Side-chain substitutions in a minibinder for a phage acetyltransferase

The target is a GNAT family phage acetyltransferase from Lactobacillaceae.

Target sequence: MVTLRKASPVELTQIYMMGYDAWGEHQSVAAYLQECRSSTKYQRGTWWVLEEQGQLLSSLIIYELSNHVLGIGSVSTDPVSRHQGYATAMLRQFMTAHLAFNFFLFSDIDPSFYMRLGFQAVSQENQSYSDTTLMYYPEDFHPAKDQLPTYF

Starting binder: MNAKEFEKEFWAVFRELEAMEMNSSDPEEKEEIYSLIERLIPAALPVMAYLMRKDKEREEAQQ

Structure prediction before any mutation:
Amino acid sequence: MVTLRKASPVELTQIYMMGYDAWGEHQSVAAYLQECRSSTKYQRGTWWVLEEQGQLLSSLIIYELSNHVLGIGSVSTDPVSRHQGYATAMLRQFMTAHLAFNFFLFSDIDPSFYMRLGFQAVSQENQSYSDTTLMYYPEDFHPAKDQLPTYF
Amino acid sequence: MNAKEFEKEFWAVFRELEAMEMNSSDPEEKEEIYSLIERLIPAALPVMAYLMRKDKEREEAQQ
């Protein structure tokens, strides 16, 4: 049985290492982990994990952007558990448990992954960054231009 | 052994080392444990990468 829960502090190093091959490989592991541990951005968020019998499968960080609006960041799956649908399961469980919230994320991958989960890309004229795509959920949120967050 | 089994055992050992560091009141012991942790993670990465390649080769051989 898989469980979605907040991470404990002793799990943070393993969580950070889930992203090493995507975000940290041009640094040593030690330098990458020190950067993660000292990140003021990460300190403002809350880490969540999908786990099974103590094995961490996937993780994400949640930022409180405004009243009833959350940012989802750093979605990753442990390398040895990838391609099993765990990131999808984690996201669906999180959003289902937080039905009163609207969500944003910045996608560094093909937006089609998040679109299959019901996320919508902000129109191209309102995208502020060339290397990532701002997306929102649910479909009927329809955020106005002045509601769009800066990068998180 | 496959990559998933190796990783589970590695992180179990890692968490035990972190618990020992957290429970120690001796600064020299804490520093020694930190040094061990900082060396162990980079050492495990090549083993995990090798086992992941072997897992993939076995999966492809079954097609």

Every structure and outcome here comes from computed predictions, and none has been measured.

The first candidate, R15E/I41R, is predicted to bind far less tightly than the starting binder, which remains the working design. Binder R15, on helix 1, ordinarily hydrogen bonds to target Q14, while I41, on helix 2, rests against target M17 and V29. The variant cannot be placed reliably on the target. Reversing a charge and pushing another into a hydrophobic patch could each be costly, but their effects cannot be separated here.

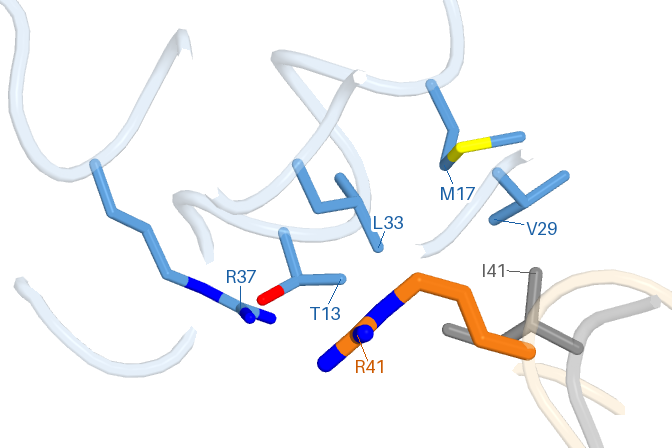
I41R overlaid on the earlier pose, with the old side chain gray, the new one orange, and target T13, M17, V29, L33 and R37 blue. Dashes in these pictures mark polar contacts in a single prediction; some don't hold up in repeat predictions, and the text doesn't count them.

With M22S, the binder's predicted hold on the target loosens. Binder M22, on helix 1, only grazes target V10, yet the serine variant has no dependable pose. A long nonpolar side chain may contribute more here than that light contact suggests.

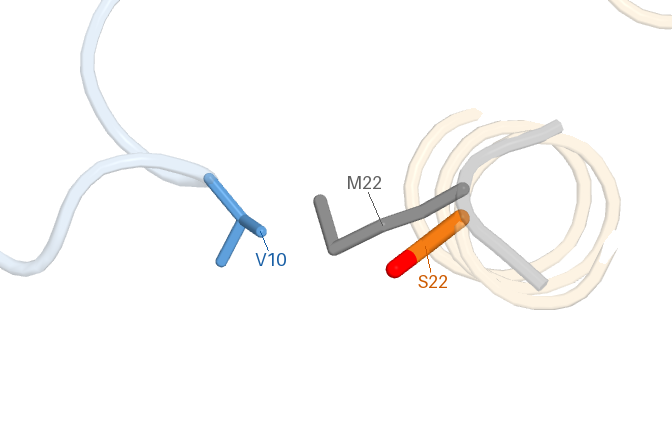
M22S overlaid on the earlier pose, beside target V10.

Assessed with A3M/E7R, the binder is predicted to perform like the working design. Both helix 1 positions still lean on target V80, and R7 forms a salt bridge with target D78, where E7 had put like charges together. Elsewhere, hydrogen bonds to target T13 and Q34 appear, while binder F14, M48 and M52 lose packing. The gains and losses may cancel, and the pair is not kept.

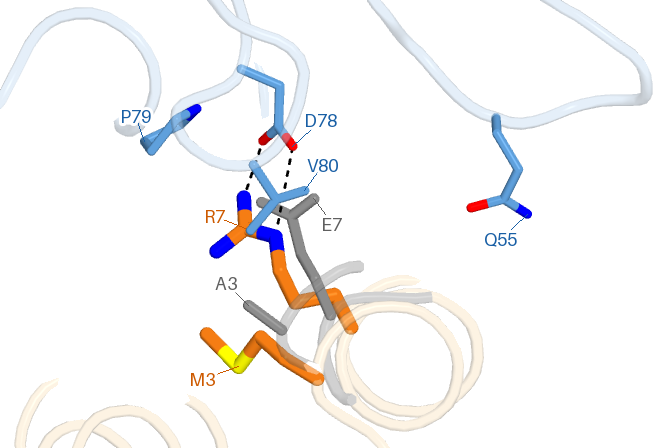
A3M/E7R with target Q55, D78, P79 and V80.

The R15H variant is predicted to bind much less tightly than the working design. The arginine's hydrogen bond to target Q14 gives way to a complex too uncertain to interpret. Histidine is shorter and mostly uncharged, so arginine's reach, its charge or both probably matter.

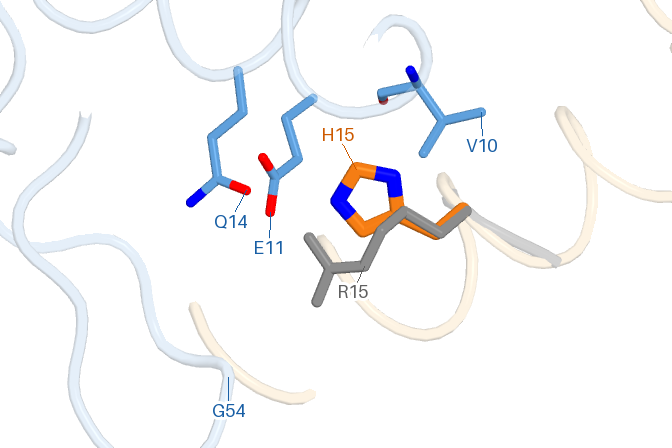
R15H overlaid on the earlier pose, near target V10, E11, Q14 and G54.

With E18D, the modelled grip tightens, and this becomes the working design. Binder E18, on helix 1, brushes target V10 and T13. Aspartate keeps the charge on a shorter side chain and makes no consistent target contact in this model, while binder E7 slips off target V80. These contacts do not explain the gain.

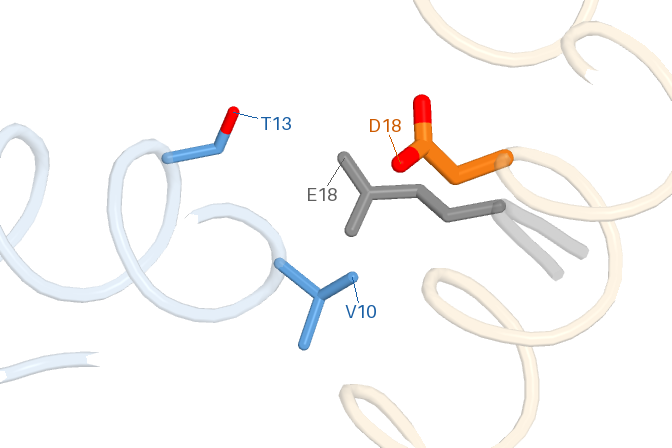
E18D beside target V10 and T13.

Given P42K, the binder is expected to underperform the working design by a wide margin. Binder P42, on helix 2, sits against target V29, and the lysine variant finds no convincing placement. A long, charged side chain is probably a poor substitute for a compact ring beside that valine.

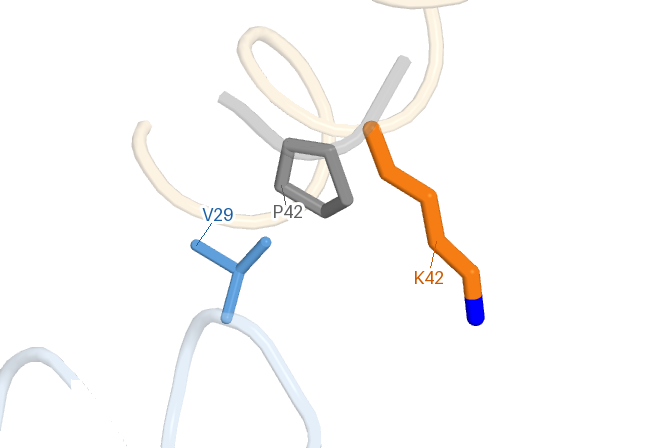
P42K overlaid on the earlier pose, beside target V29.

The A3Y variant is computed to bind far more weakly than the working design. Binder A3 only just reaches target V80 at this stage, and with tyrosine the binding arrangement becomes uncertain. Methionine was tolerated here alongside E7R, so the trouble may be the rigid, bulky ring more than length alone.

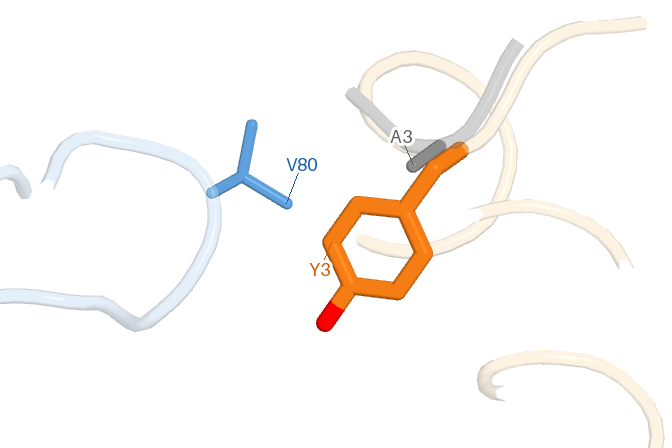
A3Y beside target V80.

With A3G/M52L, the predicted hold loosens sharply. In the working design, binder M52 on helix 2 covers target P79 and V80, with binder A3 at the edge of that patch. The variant yields no trustworthy pose. Glycine can destabilize a helix and leucine lacks methionine's reach, so either could be responsible.

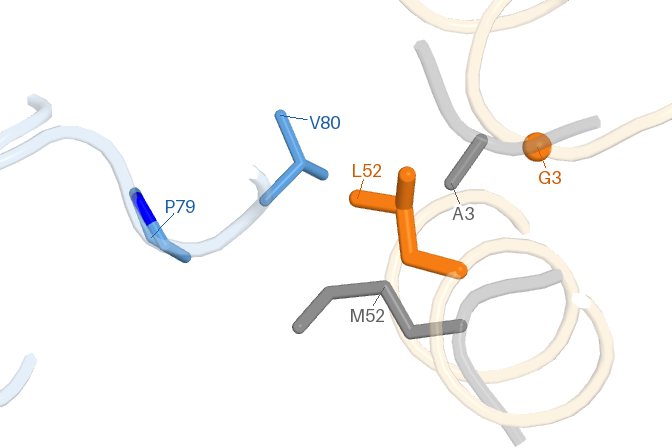
A3G/M52L overlaid on the earlier pose, with target P79 and V80.

Assessed with E7S, the binder is predicted to outperform the working design by a large margin, and the substitution is carried forward. Binder E7 hydrogen bonds to target Q55 but lies close to the negatively charged target D78. Serine gives up that bond, removes the repulsion and settles against target V80. Binder K4 and K8 gain contacts with target Q55, and binder R15 with target E11, although binder F14 and L45 lose packing. Since A3M/E7R also removed the repulsion without a net gain, serine's small size may be part of the benefit.

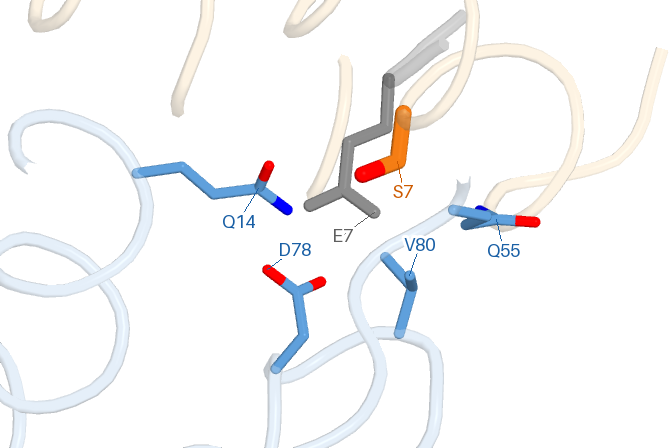
E7S with target Q14, Q55, D78 and V80.

The Y34L variant is predicted to bind about as tightly as the working design and is set aside. Tyrosine and leucine at this helix 2 position both lie against target R37, suggesting that neither the aromatic ring nor its hydroxyl is essential.

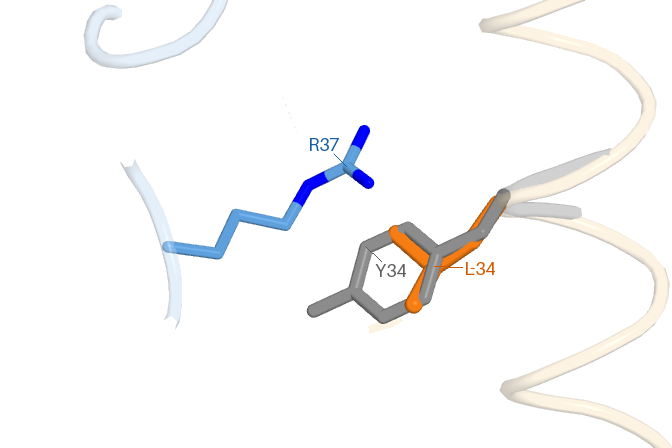
Y34L beside target R37.

With W11Y/D18P, the computed hold becomes far weaker. Binder W11, on helix 1, spans target T13, Q14 and M17. Tyrosine keeps Q14 but shifts to target Q55 and L56, hydrogen bonding to the latter's backbone. Binder D18, which by now touches target V10 and hydrogen bonds to T13, becomes a proline that simply rests on T13. Binder E38 also loses target Q34. The smaller aromatic ring, the lost hydrogen bonds or a proline distorting helix 1 could each contribute.

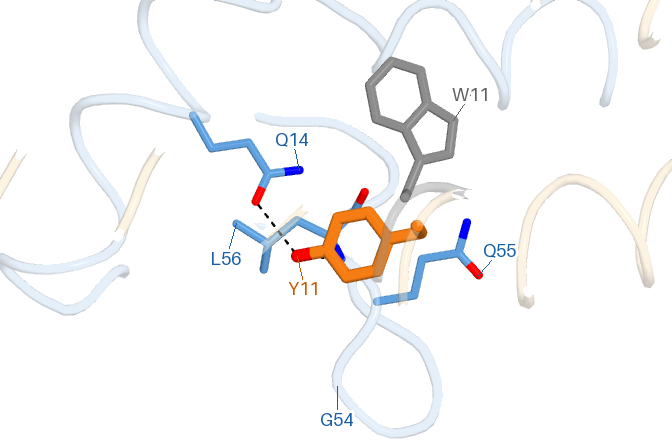
W11Y with target Q14, G54, Q55 and L56, the earlier binder overlaid on the new pose.

Carrying M48I, the binder is expected to perform much like the working design, which stays unchanged. Binder M48, on helix 2, has no lasting target contact in this design, and isoleucine merely skims target V80. The position appears to be peripheral.

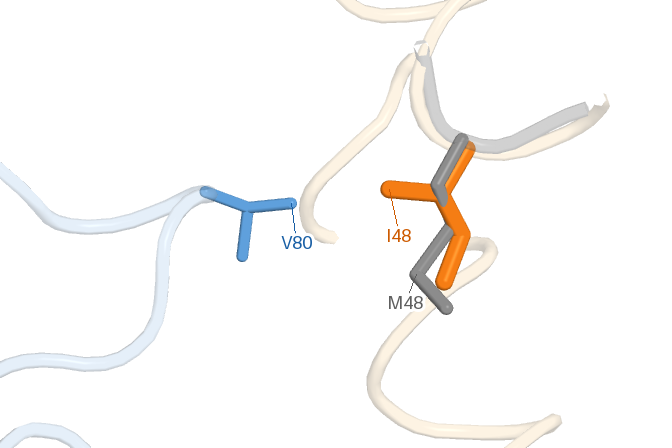
M48I near target V80.

The M22E/P42L variant is predicted to bind less tightly than the working design. Binder M22 now lies across target P9 and V10, whereas glutamate retains only P9. Leucine loses the contact that binder P42 makes with target V29, and binder E38 parts from target Q34. Both substitutions give up nonpolar packing, a plausible cost that cannot be pinned on either alone.

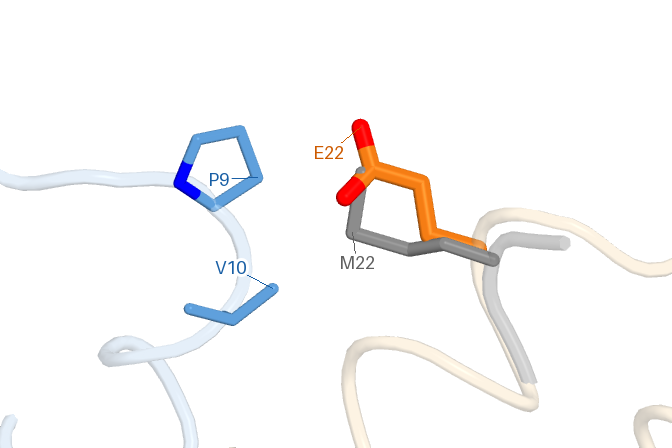
M22E beside target P9 and V10.

With K4R, the predicted hold is essentially unchanged, and lysine stays. Binder K4, on helix 1, lies against target Q55 and makes a backbone hydrogen bond to it. Arginine keeps that bond and adds a salt bridge to target E52 and hydrogen bonds to target Q55 and Y86. Such polar contacts compete with water, which may be why they bring no clear advantage.

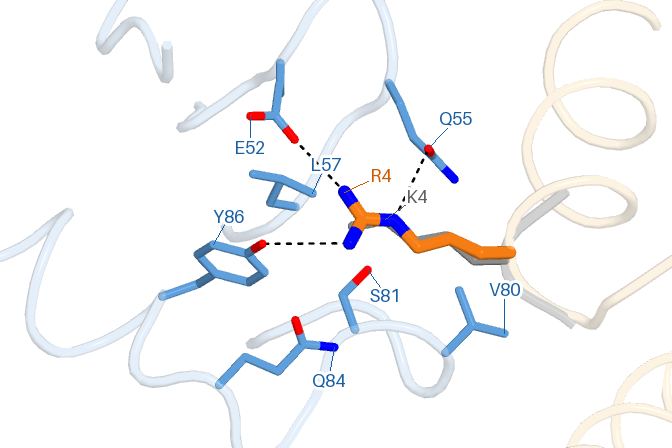
K4R among target E52, Q55, V80 and Y86.

Assessed with L45W, the binder is predicted to match the working design, so leucine remains. Binder L45, on helix 2, now only brushes target M17 and V29. Tryptophan packs more fully against M17, but binder K8 loses its contact with target Q55, possibly offsetting the gain.

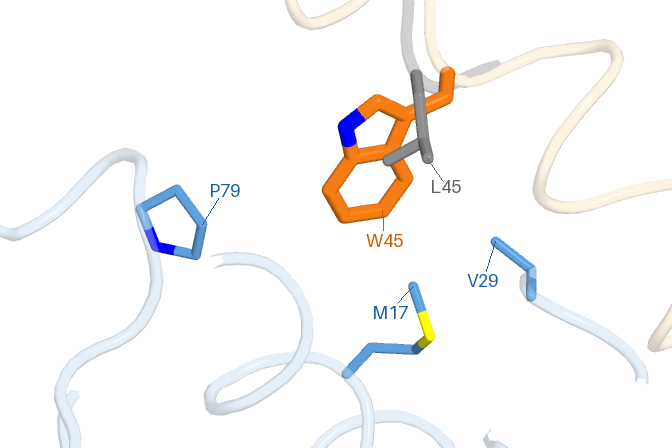
L45W with target M17, V29 and P79.

The K4F/R15M variant is modelled as binding far less tightly than the working design. Phenylalanine preserves the contacts with target Q55 and adds target L57. Methionine, however, scarcely reaches target V10, where binder R15 lay along both V10 and E11. Binder F14 regains target T13, while binder D18, M22 and E38 all lose contacts. Losing R15 is a plausible cause given R15H, though this pair does not isolate it.

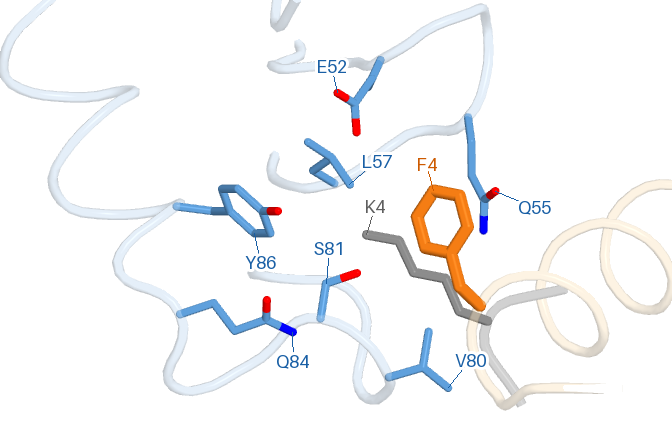
K4F among target E52, Q55, L57 and V80.

With F14I/Y34L, the predicted hold tightens, and both substitutions enter the working design. On helix 1, binder F14 only grazes target V10, whereas isoleucine fits against target T13. Binder L34 keeps just a light touch on target R37, and binder K8 and E38 lose some packing. Because Y34L alone made little difference to the same design, F14I probably supplies the gain, perhaps because its compact, branched shape suits the surface at T13.

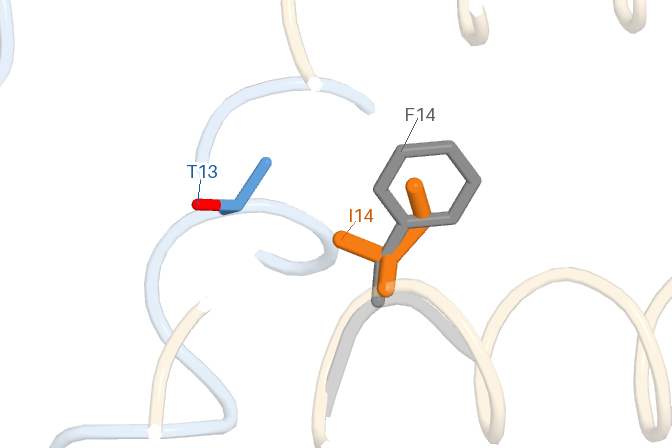
F14I beside target T13.

Given I41Y, the binder is predicted to fall far short of the working design. Tyrosine meets target M17 and V29 just as isoleucine does, but binder E38 loses its hydrogen bond to target Q34 and binder M52 leaves target P79. The larger ring may prop helix 2 away from its other partners.

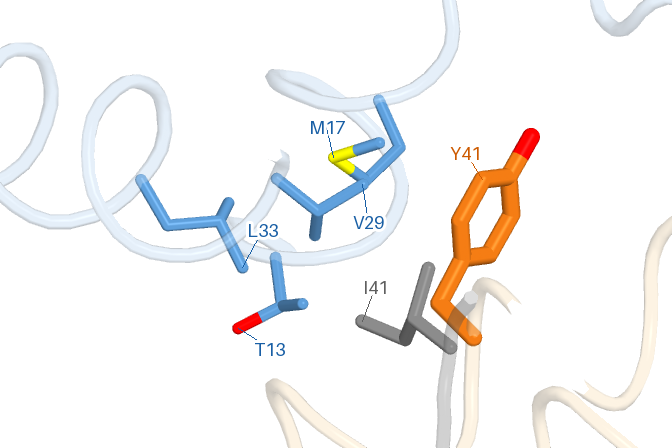
I41Y with target T13, M17, V29 and L33.

The K4R variant, now made on the design carrying F14I/Y34L, is predicted to bind about as tightly as that design and is not kept. Arginine retains lysine's backbone hydrogen bond to target Q55, bonds further to that residue, forms a salt bridge with target E52 and touches target V80. Once more, extra contacts bring no evident benefit.

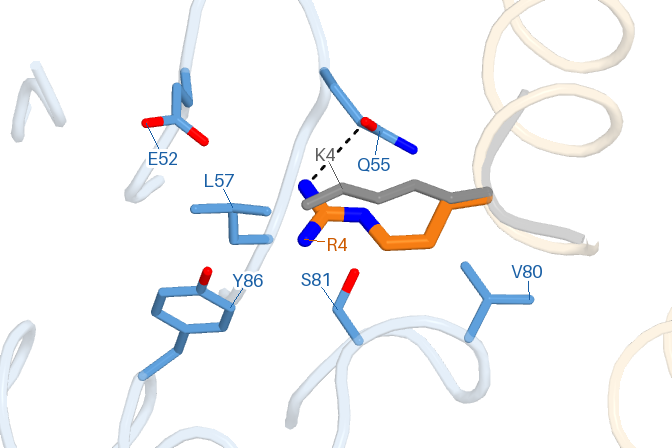
K4R with target E52, Q55, L57, V80, S81 and Y86.

The best design overall carries E7S/F14I/E18D/Y34L. It has a confidently modelled interface and is predicted to bind far more tightly than the start.

Final binder: MNAKEFSKEFWAVIRELDAMEMNSSDPEEKEEILSLIERLIPAALPVMAYLMRKDKEREEAQQ

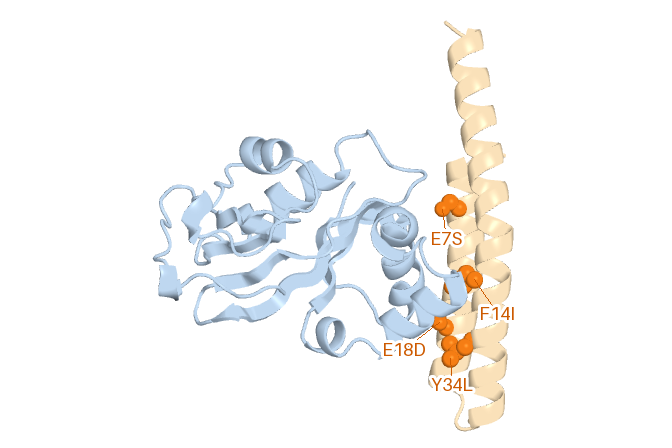
The final complex, with the target pale blue, the binder pale orange and the side chains that differ from the start as orange spheres.

On binder helix 1, the predictions favor a small, neutral serine at position 7, against target V80 and clear of a charge conflict with target D78. Along the target helix running from P9 to M17, they favor a broad aromatic W11, a branched I14, a long, positive R15, a short, acidic D18 and a nonpolar M22 on the binder. In the final model, R15 and D18 hydrogen bond to target Q14 and T13, respectively. The case for W11 is less direct, since it is changed only alongside D18P. Near the binder's start, alanine suits position 3, and either lysine or arginine at position 4 serves target Q55.

On binder helix 2, the predictions favor compact nonpolar residues, with I41 against target M17 and V29 and P42 against V29. Binder E38 reaches target Q34 and R37, and binder M52 covers target P79 and V80, though neither is tested alone. Binder positions 34, 45 and 48 tolerate the hydrophobic swaps tried. The predictions argue against replacing binder R15, putting tyrosine at 3 or 41, leaving glutamate at 7, or bringing polar or charged side chains to the nonpolar contacts at 22 and 42.